A binder for this site has to solve a mixed chemical problem. The target, a nucleotide-binding universal stress protein of the UspA family from Alphaproteobacteria, presents aromatic and aliphatic side chains beside charged residues and loop backbone. Covering the oily groups sheds water favorably, but any polar group buried along the way needs a new partner.

Target sequence: MSSLFKHILACIDLGDVPTSAQVIAAAMETVGADDTLHVFTAVPDFGRSIVGSFFPGDYEKTAIQKARDALHGFIDTHVPKGTRVQAVIGHGNIYEEILVAADKVKADLIVIGSHRPELKDYLLGPNAARVVRHAQVSVLVVRER

Starting binder, a 79-residue minibinder: SNKPKRAYFNFLIEALQIMRKKMTNEDEKRRLKEIIDELKRRFAADPDSINLRELADIMESAITVEELLKKLRELLASN

Predicted structure:
Amino acid sequence: MSSLFKHILACIDLGDVPTSAQVIAAAMETVGADDTLHVFTAVPDFGRSIVGSFFPGDYEKTAIQKARDALHGFIDTHVPKGTRVQAVIGHGNIYEEILVAADKVKADLIVIGSHRPELKDYLLGPNAARVVRHAQVSVLVVRER
Amino acid sequence: SNKPKRAYFNFLIEALQIMRKKMTNEDEKRRLKEIIDELKRRFAADPDSINLRELADIMESAITVEELLKKLRELLASN
């Protein structure tokens, strides 16, 4: 049975597990047996803030590894066994890193949450809106429940 | 399961601890330690009591130590 998409990039926020689980659930509705699920999260970039000014030179390598470990834990919990799945880590602006990751893995579908805490009843969050505007592939926006 | 949320929280706290350990102003170090301890206490009691996106946004945007400390206190006061 053919599927609409072959490389699905599911973008999750490890700080918001319920929303991220809903993103995965929605993405899995599109993933067939021969498709690949790419689970993406971004590492916060402190390089322009006072926080980052105190970091040792190897901080980024350590932060990326910790994010990878956390992402693998999330995948183990929320992605059905047998799924062809890859972990993808971005470092920097989440909107830009989603688009970079989508291009790198040759995604033909991006799946994101709509999270907007201050305007939860009304609009997409700024990252979701920018991804929808600028993506060169289909985007599925998962509303929070 | 809260494992990923706990891992993300721990990542943010570790960044603040690295900052604190390298700071030289003792009053600012003490104020940051108090904030870190309160964040940890609240998260242990209820992981949903802290808006981790807002915490991360503050940490990514603050330009000075005083701005960081003030915004973190405001986060704790609003939750």

Every structure and binding outcome here was computed, and none was measured experimentally.

## Trial 1: A15F and L52T

With A15F and L52T, predicted binding was essentially unchanged. In the binder's first helix, F15 kept alanine's contacts with target F46 and F55 and also reached Y59 and A63, while binder F11 lost target F46. In the third helix, T52 replaced leucine's packing against target G15 with a hydrogen bond to its backbone. Gains and losses may have cancelled, and the starting sequence remained the working design.

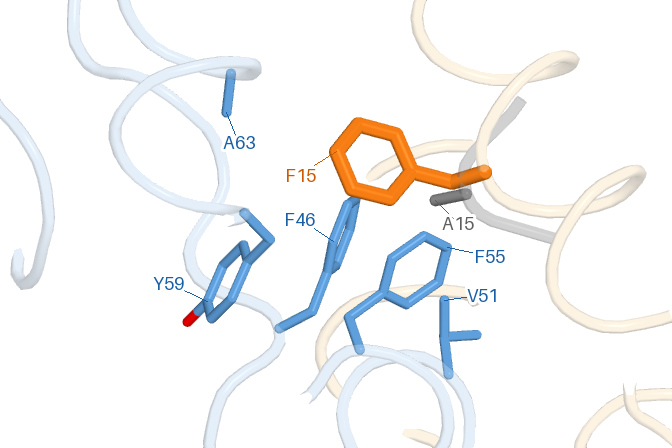
A15F near target F46, F55, Y59 and A63, with the old side chain gray, the new one orange and target residues blue. Only one of the repeated predictions is pictured each time, with dashes for its possible hydrogen bonds; the text follows the consensus of the predictions, so the two can differ.

## Trial 2: Y8V and T64L

Y8V and T64L made no appreciable difference to predicted binding. The smaller valine in the first helix still met target L14 and G15 but no longer reached P44. Loop position 64 only grazed target I50 with either side chain. Neither mutation was kept.

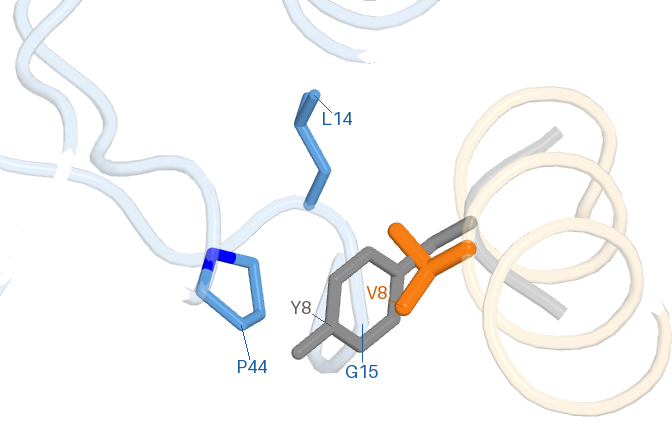
Y8V beside target L14, G15 and P44.

## Trial 3: Y8F and D46N

Predicted binding held level with Y8F and D46N, which were also set aside. Phenylalanine preserved tyrosine's contacts with target L14, G15 and P44, suggesting that the hydroxyl was dispensable. Binder loop position 46 had no lasting target contact before or after.

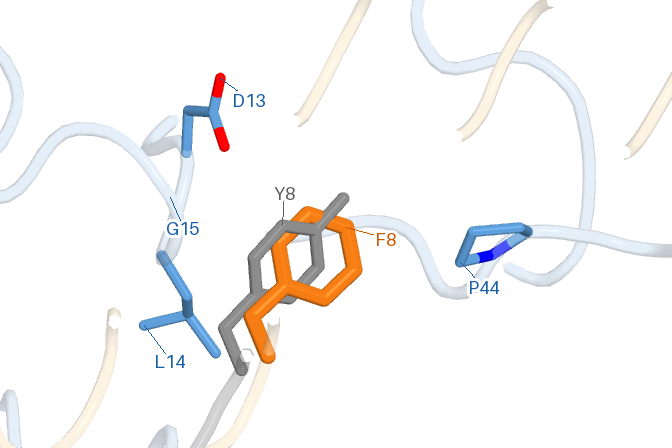
Y8F with target D13, L14, G15 and P44.

## Trial 4: S61H and T64V

S61H with T64V left predicted binding about where it was, and the working design stood. Old and new side chains alike merely brushed the target, position 61 at S49 and position 64 at I50. Such peripheral positions probably had little to contribute.

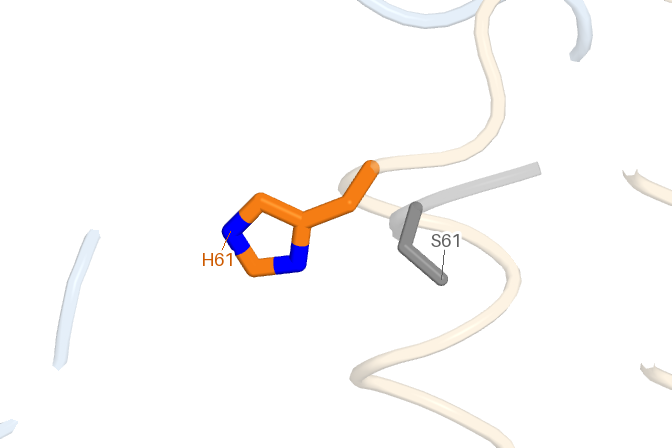
S61H, with no target residue close enough to be drawn.

## Trial 5: E60K, S61A and L68F

Together, E60K, S61A and L68F were predicted to impair binding severely, and were dropped. The variant could not be placed reliably on the target. Binder E60 had rested against target P44 and F46 and hydrogen-bonded to the D45 backbone, while L68, in the fourth helix, met target I50 and V51. Charge reversal or crowding by the new ring seemed likelier causes than trimming the peripheral S61.

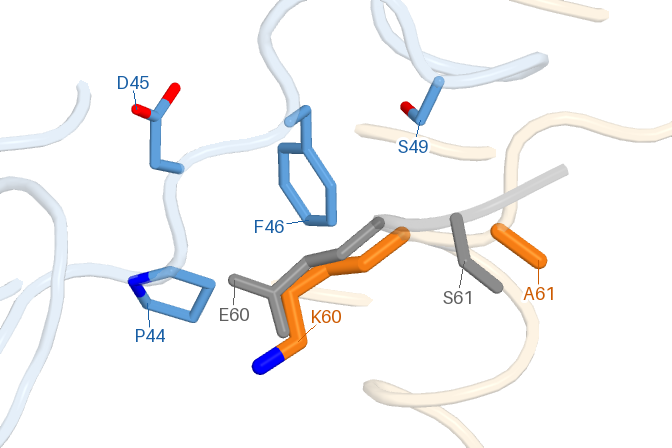
E60K and S61A with target P44, D45, F46 and S49.

## Trial 6: A7P and A15M

A7P with A15M gave a better predicted binder, which became the working design. Proline settled against target A70, which alanine had only skimmed. Methionine kept the contacts with target F46 and F55, where its longer nonpolar chain may have filled space better. Binder R53 also gained a backbone hydrogen bond with target G15. The mutations' separate contributions were unresolved.

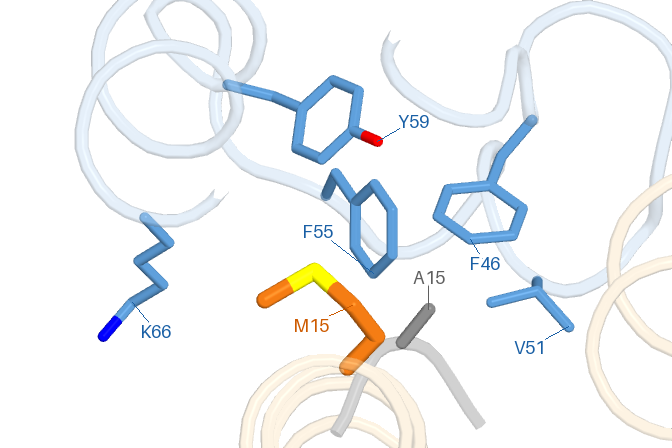
A15M among target F46, V51, F55, Y59 and K66.

## Trial 7: L12V and V65Q

Predicted binding fell sharply with L12V and V65Q, so both were discarded. No dependable bound arrangement emerged. Binder V65 had lain against target I50, a hydrophobic neighbor poorly suited to glutamine's amide. L12 had scarcely reached target F46, though shortening it could have disturbed the binder's own packing.

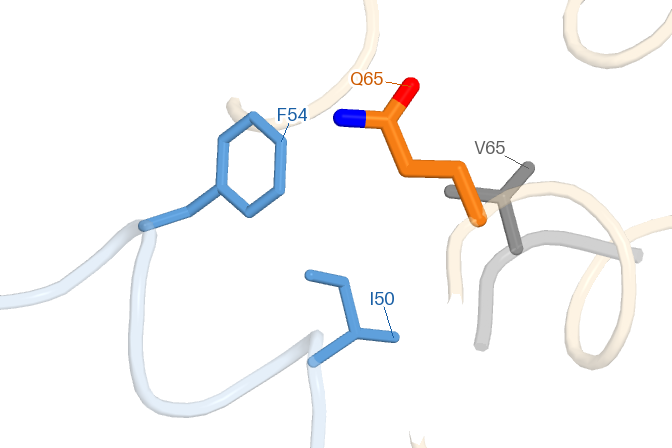
V65Q near target I50 and F54.

## Trial 8: R53E and E60Q

R53E and E60Q were expected to hurt binding badly and were not kept. The modelled placement was too uncertain to read contacts from. Binder R53 had formed a salt bridge with target D13, so glutamate would substitute repulsion for attraction, although arginine had itself sat near the positive target R116. Removing the charge from E60, which bonded to the target D45 backbone, may have added to the loss.

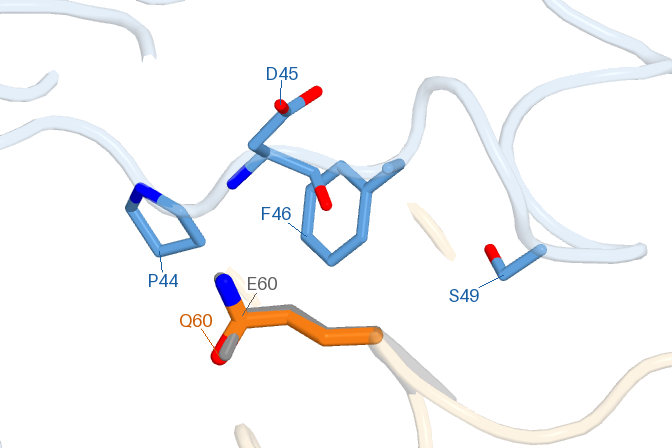
E60Q near target P44, D45, F46 and S49, with the variant laid onto the earlier design's pose.

## Trial 9: E14F, I18M and L52N

The combination E14F, I18M and L52N was a much poorer predicted binder and was abandoned. Binder F14 lay against target T62 and K66 but could not reproduce glutamate's salt bridge to that lysine. N52 largely withdrew from target G15, while M18 retained isoleucine's contact with target F55. The lost ion pair and looser packing were both plausible causes.

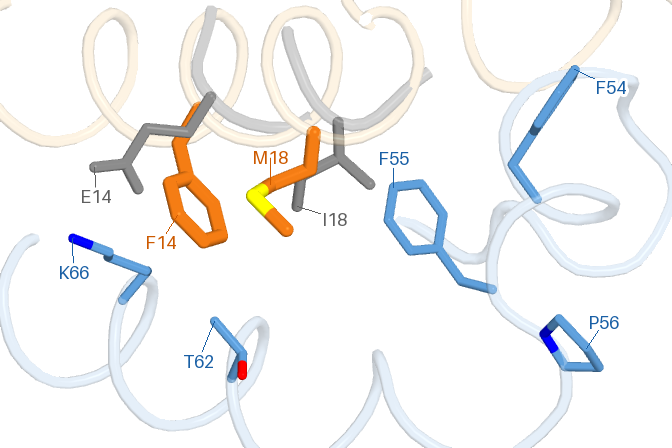
E14F and I18M with target F54, F55, P56, T62 and K66.

## Trial 10: P4A and F11M

P4A and F11M were predicted to improve binding, and both entered the working design. In the first helix, A4 kept target F74 but gave up proline's contacts with T77 and H78. M11 kept target P44 and K66 but lost F46 and A63. Binder E60 also lost its hydrogen bond to target D45. These thinner contacts did not explain the gain.

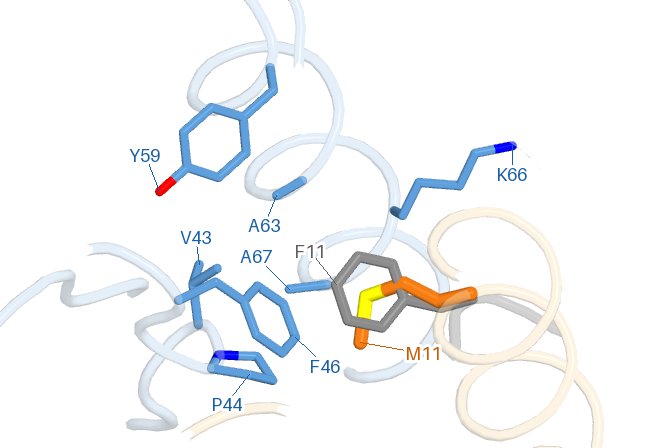
F11M amid target P44, F46, A63, K66 and A67.

## Trial 11: K5Q and A56I

K5Q with A56I reduced predicted binding, leaving the working design as it was. Binder Q5 added target L14 to lysine's contact with V17. In the third helix, I56 reached target P44, where alanine had made no steady contact. Meanwhile binder M11 lost target P44, and binder E14 lost its salt bridge to target K66. Isoleucine may have nudged the first helix aside.

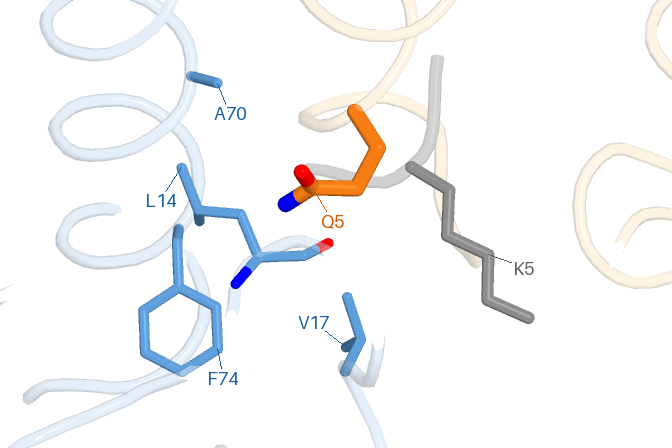
K5Q near target L14, V17, A70 and F74.

## Trial 12: I18E and I63K

I18E and I63K produced no clear change in predicted binding and were not adopted. Binder E18 still touched target F55, placing a charge by a nonpolar ring. In the loop, K63 replaced glancing contacts with target R48 and I50 with a hydrogen bond to the R48 backbone, though it brought like charges close. Costs and benefits may have balanced.

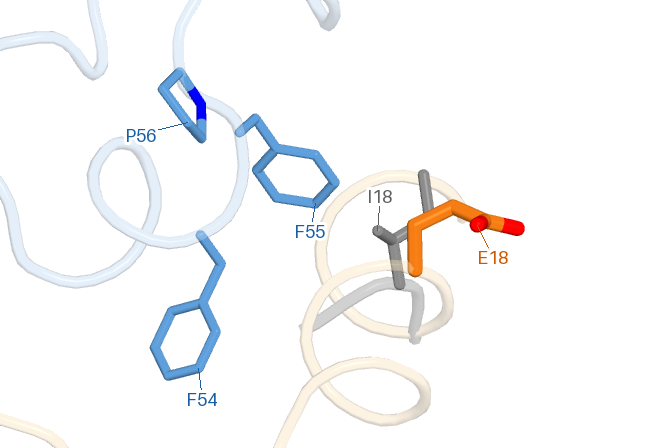
I18E beside target F54, F55 and P56.

## Trial 13: I18E, N25D and S61T

I18E, N25D and S61T were expected to hurt binding, and none was retained. Binder E18 again met target F55, position 25 stayed clear of the target, and position 61 still only skimmed target S49. Binder M19 lost target I50. Without K63, a cost of glutamate may have gone uncompensated, but the other mutations confounded the comparison.

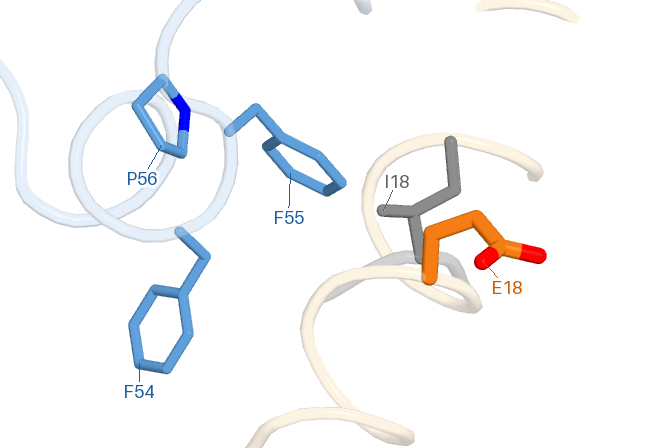
I18E with target F54, F55 and P56.

## Trial 14: K5W and K22I

K5W and K22I greatly reduced predicted binding and were discarded. The binder's position became uncertain. Both first-helix lysines had provided packing, K5 against target V17 and K22 against target F54, as lysine's hydrocarbon stem allows. Bulky tryptophan or branched isoleucine may have fitted less well than those flexible chains.

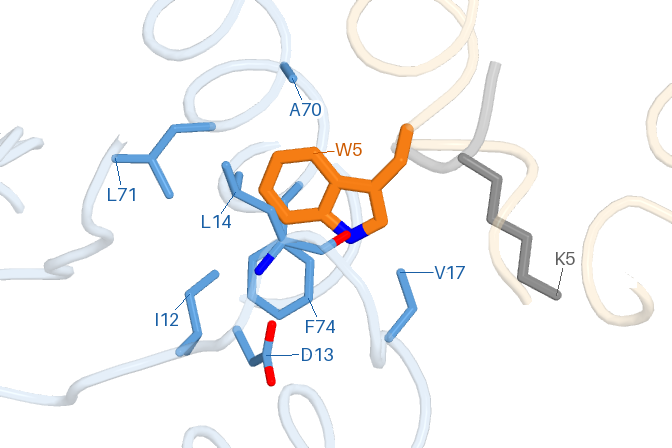
K5W near target L14, V17, A70 and F74.

## Trial 15: P7A, M15F and I63K

Predicted binding improved with P7A, M15F and I63K, and all three joined the working design. Binder A7 kept the contact with target A70. F15 met target F46, F55 and A63 as methionine had, perhaps with a snugger aromatic fit. K63 hydrogen-bonded to the target R48 backbone, binder E60 regained its bond to target D45, and binder V65 reached target F54. Both F15 and K63 had appeared in neutral trials, so context probably mattered.

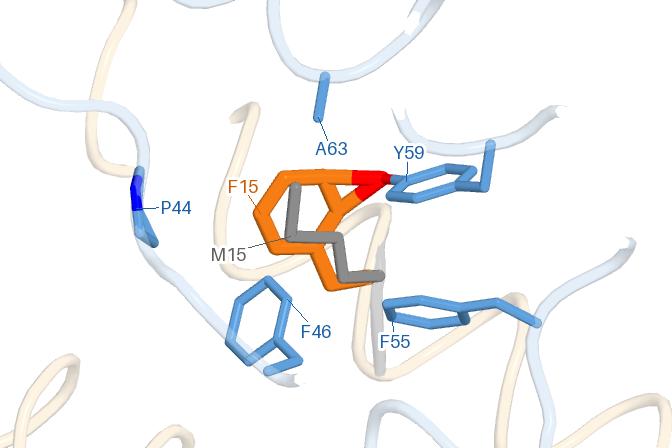
M15F among target P44, F46, F55, Y59 and A63.

## Trial 16: A7P, F15M and A56I

A7P, F15M and A56I yielded a poorer predicted binder and were not carried forward. Proline lost target A70, and methionine exchanged target A63 for Y59. As in trial 11, binder I56 met target P44 while binder M11 lost it and binder Y8 lost target G15. The repetition supported displacement by isoleucine, though the two reversions could also have contributed.

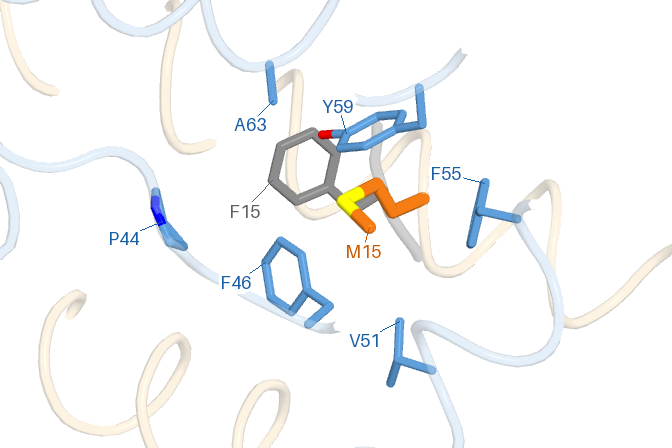
F15M with target F46, F55, Y59 and A63.

## Trial 17: A7V and F15L

A7V and F15L were predicted to impair binding, so the working design stayed. Valine retained target A70. Leucine kept target F46 and F55 but traded A63 for Y59, and binder E60 lost its bond to target D45. Shape may have mattered as well as hydrophobicity, either among the rings or beside target A70.

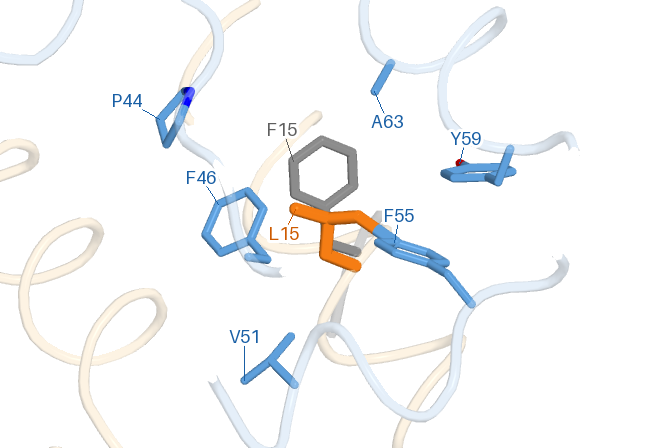
F15L with target F46, F55, Y59 and A63.

## Trial 18: A7H and L12F

With A7H and L12F, predicted binding was reduced, and neither was kept. Histidine touched target D69 as well as A70, and phenylalanine turned a marginal contact into packing against target P44 and F46. However, binder S1, K3 and E14 lost contacts with target T77, G73 and K66, respectively. The added bulk may have shifted the first helix.

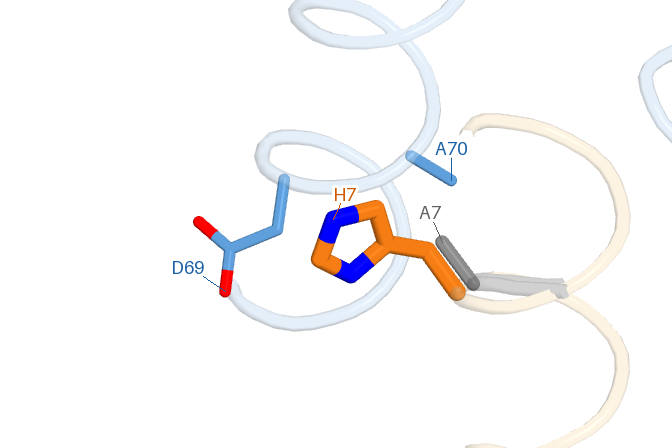
A7H beside target D69 and A70.

## Trial 19: R53Y and V65I

R53Y with V65I was a far poorer predicted binder and was set aside. Tyrosine hydrogen-bonded to target N127, but arginine's salt bridge to target D13 and its contacts with G15 disappeared. Binder I65 kept target I50 but lost F54, and the binder's N-terminal region lost contacts. Together with trial 8, this suggested that the ion pair was an anchor, although neither trial isolated it.

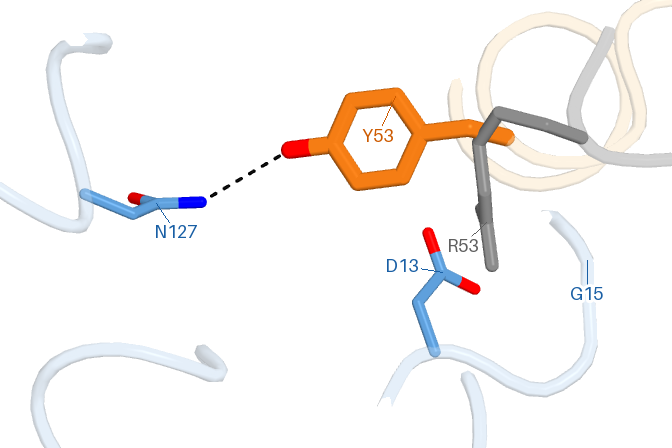
R53Y with target D13, G15 and N127.

## What the target wants

The best design came from trial 15. It differed from the start by P4A, F11M, A15F and I63K, and was a far better predicted binder.

Final sequence: SNKAKRAYFNMLIEFLQIMRKKMTNEDEKRRLKEIIDELKRRFAADPDSINLRELADIMESAKTVEELLKKLRELLASN

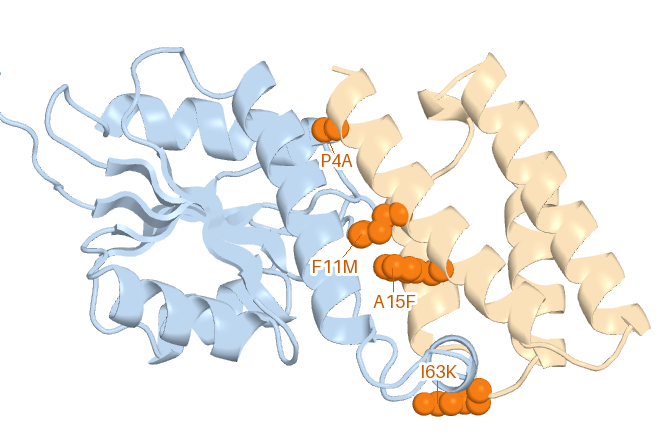
The final complex, with the target pale blue, the binder pale orange and side chains that differ from the start as orange spheres.

The predictions favor a nonpolar face on the binder's first helix: F15 against target F46 and F55, I18 against target F55, M19 against target I50, V51 and F54, and a flexible M11 by target P44. Small alanines at binder positions 4 and 7 suit target F74 and A70, while position 8 tolerated tyrosine, phenylalanine or valine. Binder M59, V65 and L68 extend the hydrophobic cover over target F46, I50 and V51.

Around that core, they favor keeping binder R53 paired with target D13 and binder E14 with target K66. Binder E60 and K63 supply hydrogen bonds to the target backbone at D45 and R48, and binder A62 bonds backbone to backbone with target I50.

Changes to avoid include removing the charges at binder positions 14, 53 and 60, making position 65 polar, replacing the lysines at 5 and 22, and adding bulk at 12 or 56. Each of these judgments rests on mutations made in combination, but the broad pattern was that extra contacts alone did not ensure better predicted binding.